# Designing a minibinder for a BolA-like protein

The target is a BolA-like protein from Alveolata.

Target sequence: MFRSLVRMVDQEVVRKKLVDTLKPALLEVNDVSGGCGASYDALIVSDAFEGKRLLDRQRLVNDALKEELKDIHAFTMKCVTPAEWEKRKPS

Starting binder sequence: MSPAEQLEELARKSQLFKLAVQREARSAGLSEATVERIDDAVEALHKVVLDPIEDAIEALRRQ

Backbone model:
């Protein structure tokens, strides 16, 4: 495993915190930046989102990544339950 | 994209604005009290914007 020397957030720390907090059924974290300012797009499929409105789902993720978001330039996310994800799958 | 998917993307982008405001305020050399006021204001604004967007998404999904 190679870790680049970066001033941006380590992607593996982001993944670990999301796994530990949300126990996702599916987690995709993609670095969409040019490598200098960490920008990520994430798909997070978790039962933890059940019964929560979109803002509350975003807050749950933001709280989990509170320290990392201080250094991330842009972080977008799709936060869905497994049931919602199953309905949205391409056929 | 469906209209619901377009509104979902808009909701995702609204978080980018909030995070940018909070990040820039922390780096701007403002007093702690001023940073706190800006943070509170942007959190309140985000809720006001996002709640009706989610209501619209739900309505579109029911139709």
């Amino acid at each position: 495993m190679f870790r680049s020397l970066v001033r941006m957030v380590d992607q593996e720390v982001v993944r670990k915190k999301l796994v530990d907090t949300l126990k996702p059924a599916l987690l995709e974290v993609n670095d969409v930046s040019g490598g200098c300012g960490a920008s990520y797009d994430a798909l997070i499929v978790s039962d933890a989102f059940e019964g929560k409105r979109l803002l509350d789902r975003q807050r749950l993720v933001n709280d989990a990544l509170k320290e990392e978001l201080k250094d991330i330039h842009a972080f977008t996310m799709k936060c869905v339950t497994p049931a919602e994800w199953e309905k949205r799958k391409p056929s | 994209m469906s209209p619901a998917e377009q509104l979902e993307e808009l909701a995702r982008k609204s978080q980018l604005f909030k995070l940018a405001v909070q990040r820039e305020a922390r780096s701007a050399g403002l007093s702690e009290a001023t940073v706190e006021r800006i943070d509170d204001a942007v959190e309140a604004l985000h809720k006001v914007v996002l709640d009706p967007i989610e209501d619209a998404i739900e309505a579109l999904r029911r139709q």

All structures and outcomes here are computed rather than measured, with each design judged at its predicted interface.

## Trial 1: H46M

Flag on H46M: a large predicted affinity loss. Binder H46, in helix 2, rests against target L55. With methionine there, the binder can no longer be placed reliably on the target. A flexible hydrophobic chain seems a reasonable partner for leucine, but this site may prefer the shape or polarity of histidine's compact ring. The starting sequence remains the working design.

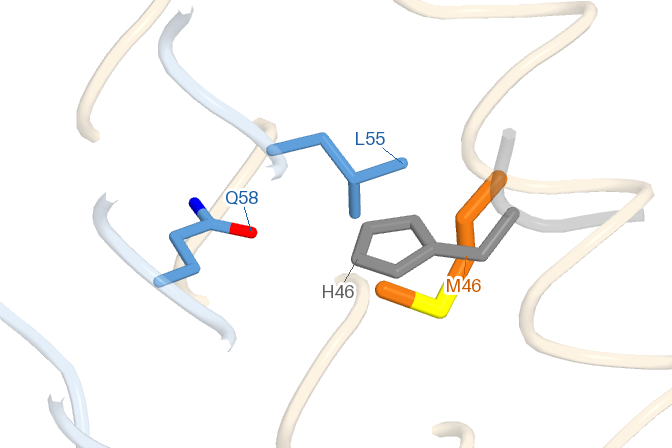
H46M overlaid on the earlier pose near target L55 and Q58, with the old side chain gray, the new one orange and target residues blue. The close-ups each come from a single predicted structure, whose polar contacts are dashed; the text follows the consensus of the predictions, so the two can differ.

## Trial 2: L16D and K18I

Should the binder carry L16D and K18I, its affinity is predicted to fall sharply. In helix 1, binder L16 lies against target A74 and T76, while binder K18 only grazes target N62. The variant has no dependable binding geometry. Burying a charged aspartate in place of leucine is a plausible cause, although neither change is tested alone. Both are dropped.

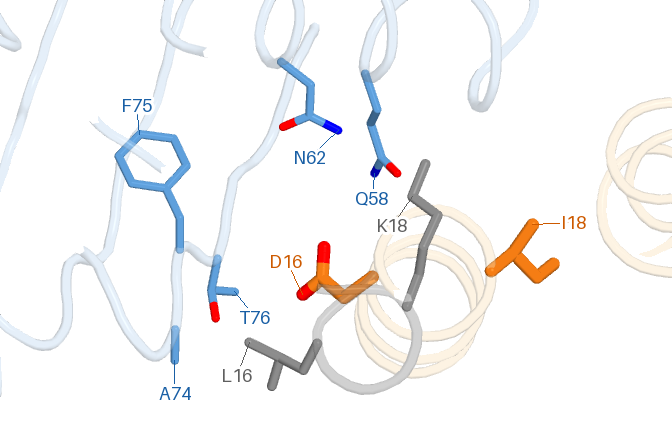
L16D and K18I beside target Q58, N62, A74, F75 and T76.

## Trial 3: L45I, H46M and E58D

Here is how the L45I, H46M and E58D variant fares: it is predicted to bind worse. Of these helix 2 residues, L45 has no stable target contact, H46 meets target L55, and E58 brushes target R53. The variant's placement is uncertain. H46M is the natural suspect, given its effect alone, though the loss is milder here. The working design stands.

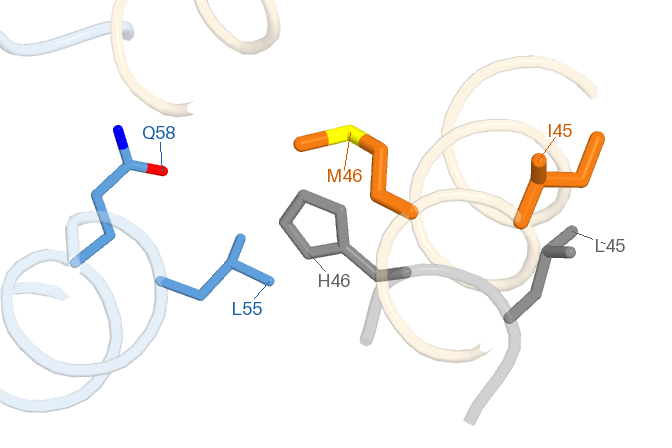
H46M and L45I, with target L55 and Q58.

## Trial 4: S14A, A44D and H46M

The S14A, A44D and H46M variant binds much worse, by prediction. Neither binder S14 in helix 1 nor A44 in helix 2 holds a target contact in the working design, whereas binder H46 touches target L55. No trustworthy complex emerges. Methionine could account for this by itself, so we learn little about its companions, and none is kept.

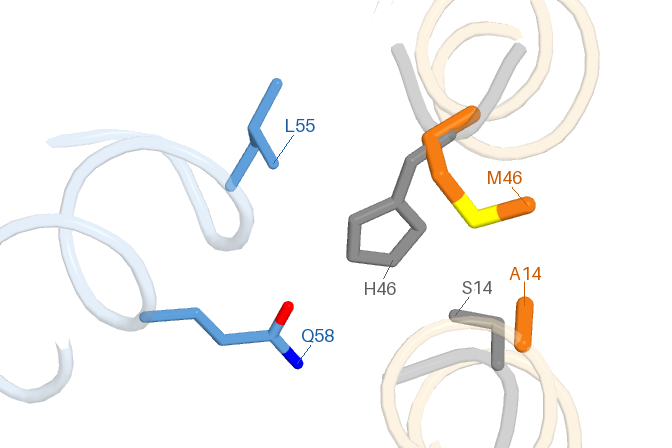
H46M and S14A overlaid on the earlier pose, near target L55 and Q58.

## Trial 5: R12K, L16F and D55I

Flag on R12K, L16F and D55I: a large loss of computed affinity. Binder R12 forms a salt bridge with target D41 and hydrogen bonds to target T76 and the M77 backbone. Binder L16 covers target A74 and T76, and binder D55 pairs with target R53.

The variant finds no clear pose, and each change could contribute. Lysine lacks arginine's spread of hydrogen bond donors, phenylalanine needs more room than leucine, and isoleucine cannot form a salt bridge. All are discarded.

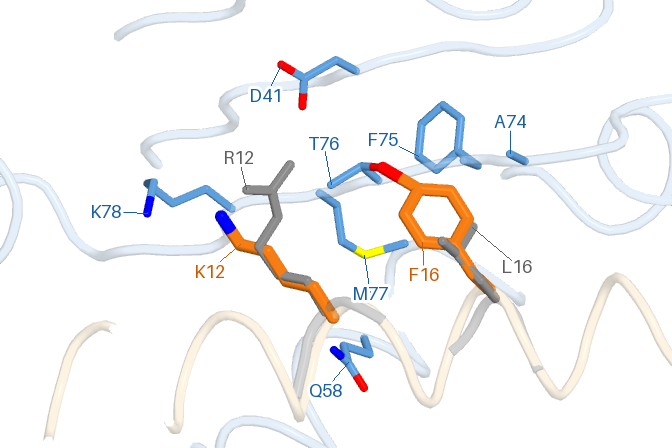
R12K and L16F facing target D41, Q58 and the strand from A74 to K78.

## Trial 6: A4D, E24F and H46M

Should the binder carry A4D, E24F and H46M, its modelled affinity drops steeply. Binder A4 and E24, in helix 1, make no lasting contact with the target, so the only interface residue replaced is the histidine beside target L55. Once more, a design containing H46M cannot be positioned with confidence, which points toward that shared change. The working design is unchanged.

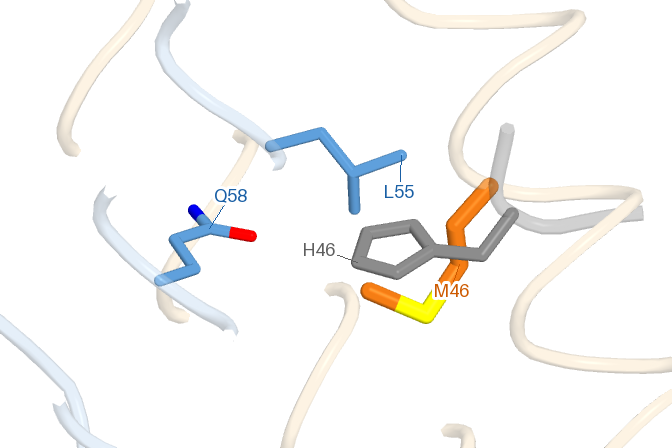
H46M superimposed on the earlier pose beside target L55 and Q58.

## Trial 7: Q15T and R26D

Here is the verdict on Q15T with R26D: predicted binding is much worse. In helix 1, binder Q15 hydrogen bonds to target N62, and binder R26 skims target K70. The variant's pose is too uncertain to reveal new contacts. Threonine, branched and lacking an amide, may be unable to reproduce glutamine's bond, but its effect cannot be separated from that of R26D. Neither is retained.

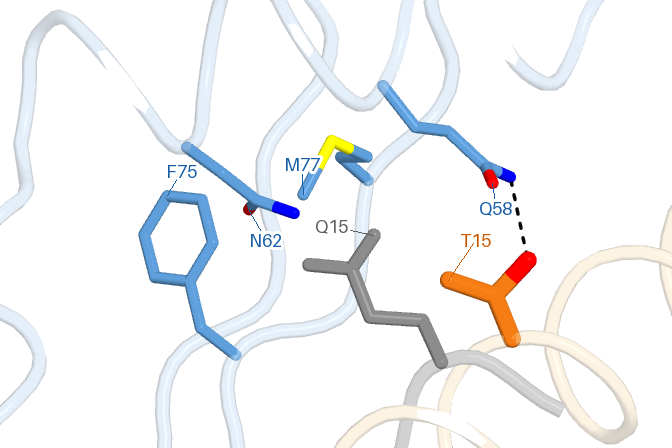
Q15T among target Q58, N62, F75 and M77.

## Trial 8: Q15N and K18R

The Q15N and K18R variant binds better, according to the prediction. Binder N15 keeps the hydrogen bond to target N62, adds one to the target F75 backbone and nestles against target M77. Binder R18 only lightly meets target L55 and N62, much as lysine grazed the latter.

Elsewhere, binder S14 bonds to target Q58, and target K70 gains packing from binder R26 and a salt bridge from binder E32. Binder R12 loses its bond to target T76. The shorter amide at position 15 seems well placed, though the credit belongs to the pair. Both changes enter the working design.

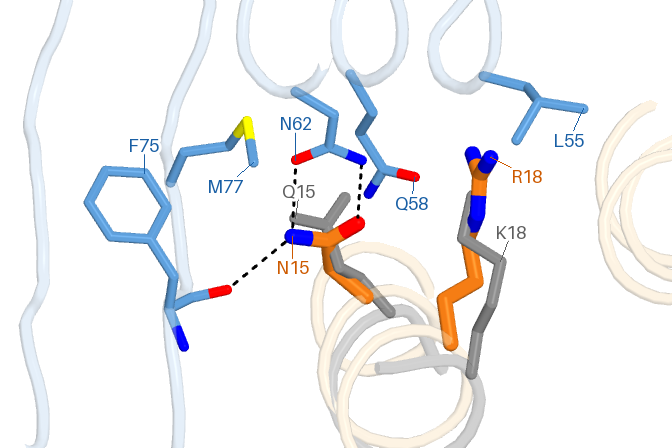
Q15N and K18R with target L55, Q58, N62, F75 and M77.

## Trial 9: A44D

Flag on A44D: a predicted affinity loss. Neither alanine nor aspartate at this helix 2 position engages the target consistently, and binder R12 even regains its hydrogen bond to target T76. The contacts do not explain the result. Aspartate favors helices less than alanine does, so the cost may lie within the binder. Alanine stays.

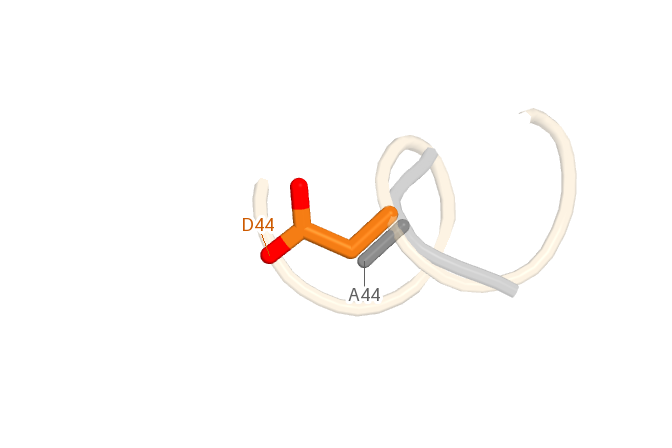
A44D, with no target residue close enough to draw.

## Trial 10: V48P

Should the binder carry V48P, its affinity is expected to rise. Position 48 in helix 2 has no steady target partner before or after, yet helix 1 contacts shift. Binder L7 and A11 settle against target L54, and the binder A11 backbone bonds to target Q58. Binder S14 loses its bond to that glutamine, and binder R12 loses its links to target D41 and the M77 backbone.

Proline often bends or disrupts a helix and might reseat the binder here, but that is an inference. V48P joins the working design.

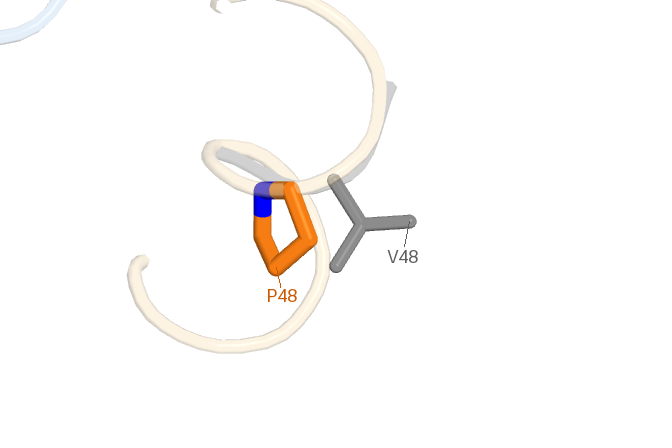
V48P, with no target residue within drawing range.

## Trial 11: H46Y

Here is how H46Y turns out: modelled binding is worse. Binder H46 now only brushes target L55, and tyrosine packs against it more fully. Binder R23 also gains a hydrogen bond to the target I72 backbone, and a like-charge approach between binder D51 and target D56 disappears. These apparently helpful shifts leave the loss unexplained. Together with H46M, it suggests that histidine supplies something beyond hydrophobic contact, and H46 is retained.

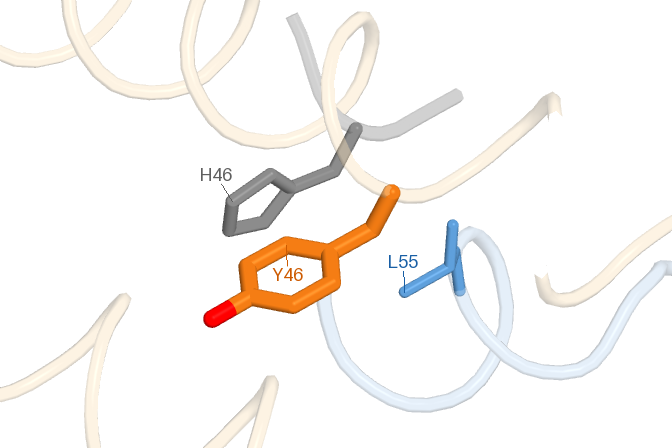
H46Y next to target L55.

## Trial 12: L45I, I53M and R62A

The L45I, I53M and R62A variant binds better, as computed. None of these helix 2 positions contacts the target steadily in either design. In helix 1, however, binder R12 recovers its salt bridge to target D41, binder S14 its bond to target Q58, and binder N15 its bond to the target F75 backbone. Binder L7 and A11 leave target L54, and binder E8 parts from target K78.

An indirect adjustment of the helices may favor this polar network, though no single change can be credited. All three pass into the working design.

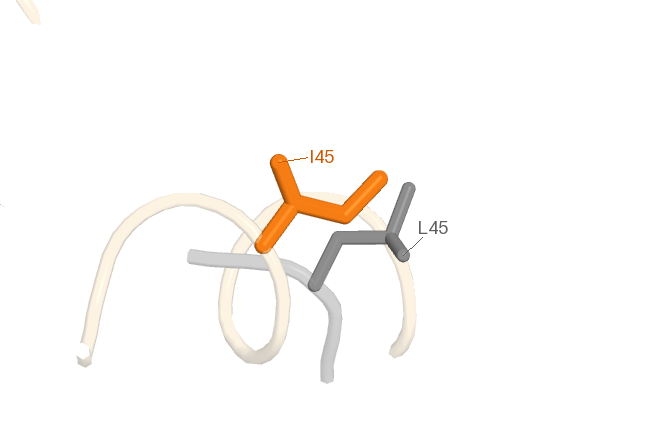
L45I, with no target residue near enough to appear.

## Trial 13: L16G, L19F and E54I

Flag on L16G, L19F and E54I: a large expected affinity loss. Binder G16 gives up leucine's packing against target A74 and T76 and scarcely reaches target F75. Binder F19 keeps target L69 but trades F75 for I72, H73 and A74, while binder R23 loses its bond to the target H73 backbone.

Binder I54 still touches target L54 but lacks glutamate's bond to that backbone and its salt bridge to target R53. Losses on both helices probably contribute, and the changes are set aside.

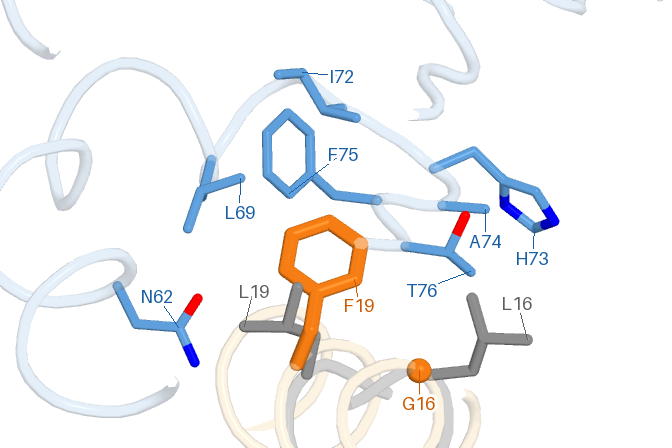
L19F and L16G near target N62, L69 and residues I72 to T76.

## Trial 14: N15Q, R18K and E54Q

Should the binder carry N15Q, R18K and E54Q, its predicted affinity falls a long way. Binder Q15 still meets target N62 and M77, but loses the target F75 backbone bond and Q58 packing. Binder R18 by now hydrogen bonds to target Q58 and the L55 backbone, whereas lysine merely grazes target N62.

Binder Q54 preserves glutamate's packing and backbone bond but cannot form the salt bridge to target R53. The bridge from binder D39 to target R59 also goes. Both the reversions and the lost charge may matter, and the working design stands.

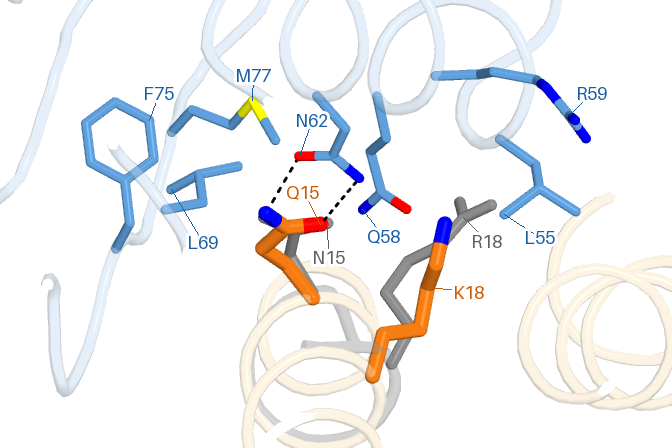
N15Q and R18K with target L55, Q58, R59, N62, L69, F75 and M77.

## Trial 15: E8D and S14A

Here is the result for E8D with S14A: computed binding is much worse. The shorter acid at binder position 8 switches its salt bridge from target R88 to K78. Binder A14, lacking a hydroxyl, loses the bond to target Q58 and just skims target L55.

Binder L7 and A11 return to target L54, but binder N15 lets go of target F75 and M77, and binder R18 loses its bond to the target L55 backbone. The pair appears to unsettle the polar network along helix 1. Neither is adopted.

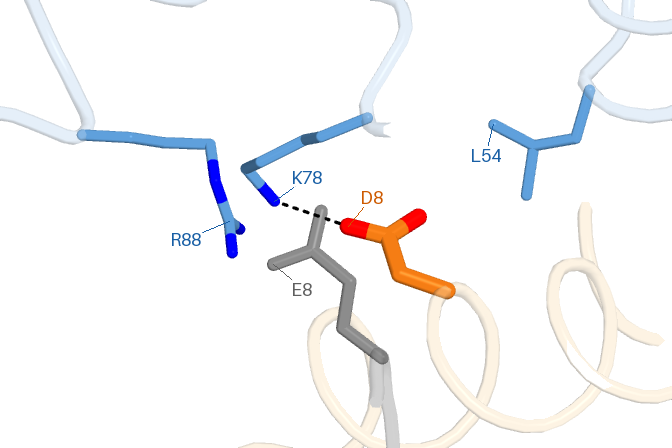
E8D beside target L54, K78 and R88.

## Trial 16: L50R

The L50R variant binds far worse, by prediction. Binder L50 in helix 2 makes a hydrophobic contact with target L55, and with arginine there is no convincing pose. The likely problem is a long, charged side chain pushed against a nonpolar patch, where giving up its surrounding water is costly. Leucine remains in the working design.

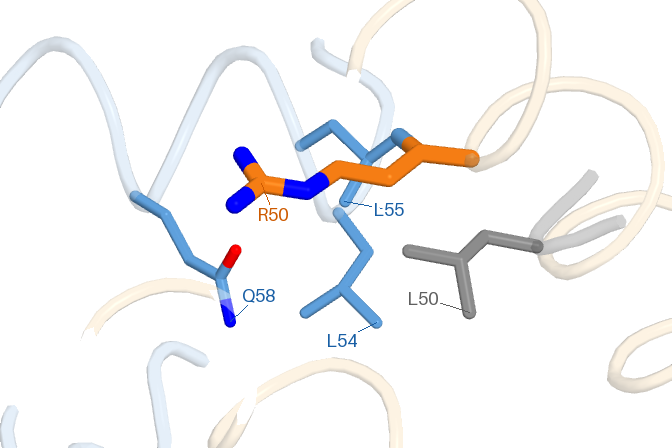
L50R facing target L54, L55 and Q58.

## Trial 17: E54L

Flag on E54L: a large modelled affinity loss. Binder E54 lies against target R53 and L54, forming a salt bridge with the first and a hydrogen bond to the backbone of the second. Leucine packs against target L54 and R57 but makes neither polar interaction, and a regained bridge from binder E8 to target K78 does not compensate. This isolated change suggests that the carboxylate matters, consistent with the variants containing E54I and E54Q. Glutamate is kept.

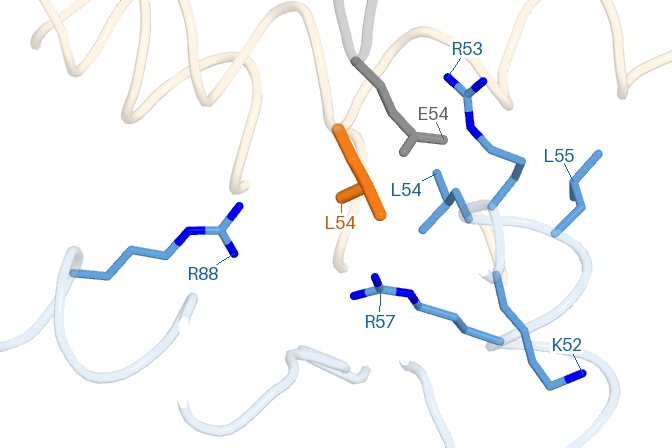
E54L among target K52, R53, L54, L55, R57 and R88.

## Trial 18: K13L, N15Y and E43K

Should the binder carry K13L, N15Y and E43K, its affinity is predicted to fall greatly. Binder position 13 has no regular target contact either way. Binder Y15 keeps the bond to target N62 and packs broadly, but loses the target F75 backbone bond. In helix 2, binder E43 touches target L55 and bridges to target R59, whereas lysine retains only a faint contact with the leucine.

Binder R12, S14 and R18 also lose polar links. Tyrosine's bulk and the charge reversal are both plausible causes. None of the changes is carried forward.

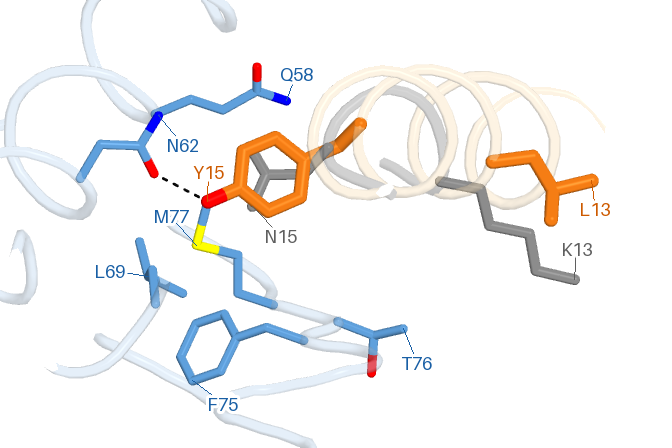
N15Y and K13L near target Q58, N62, L69, F75, T76 and M77.

## The final design and what this target wants

The best design comes from trial 12 and carries Q15N, K18R, L45I, V48P, I53M and R62A. It is predicted to bind far better than the start, with a confidently modelled interface.

Final binder sequence: MSPAEQLEELARKSNLFRLAVQREARSAGLSEATVERIDDAVEAIHKPVLDPMEDAIEALRAQ

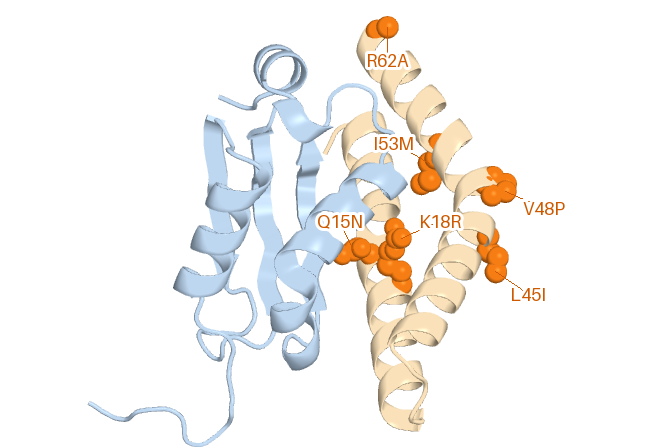
The whole final complex, with the target pale blue, the binder pale orange and side chains that differ from the start as orange spheres.

On helix 1, the predictions favor a polar network beside aliphatic packing. A compact amide at binder N15 reaches target N62 and the F75 backbone, while the hydroxyl of binder S14 and the guanidinium of R18 engage target Q58. Binder L16 covers target A74 and T76, and binder L19 meets target L69 and F75. Binder E8 and R12 supply opposite charges for target R88 and D41. These preferences come from combined changes, so each is individually tentative.

On helix 2, single changes give firmer evidence. The predictions favor histidine at binder position 46 and leucine at 50, both against target L55, and glutamate at 54 for target R53 and the L54 backbone. Other acids complement the target's basic surface: binder E32 pairs with target K70, binder D39, D40 and E43 with target R59, binder D51 and D55 with target R53, and binder E58 with target R88.

The predictions argue against methionine or tyrosine at binder position 46, arginine at 50, and an uncharged residue at 54. Positions without target contacts deserve attention too, since in this binder they favor alanine over aspartate at 44 and proline over valine at 48.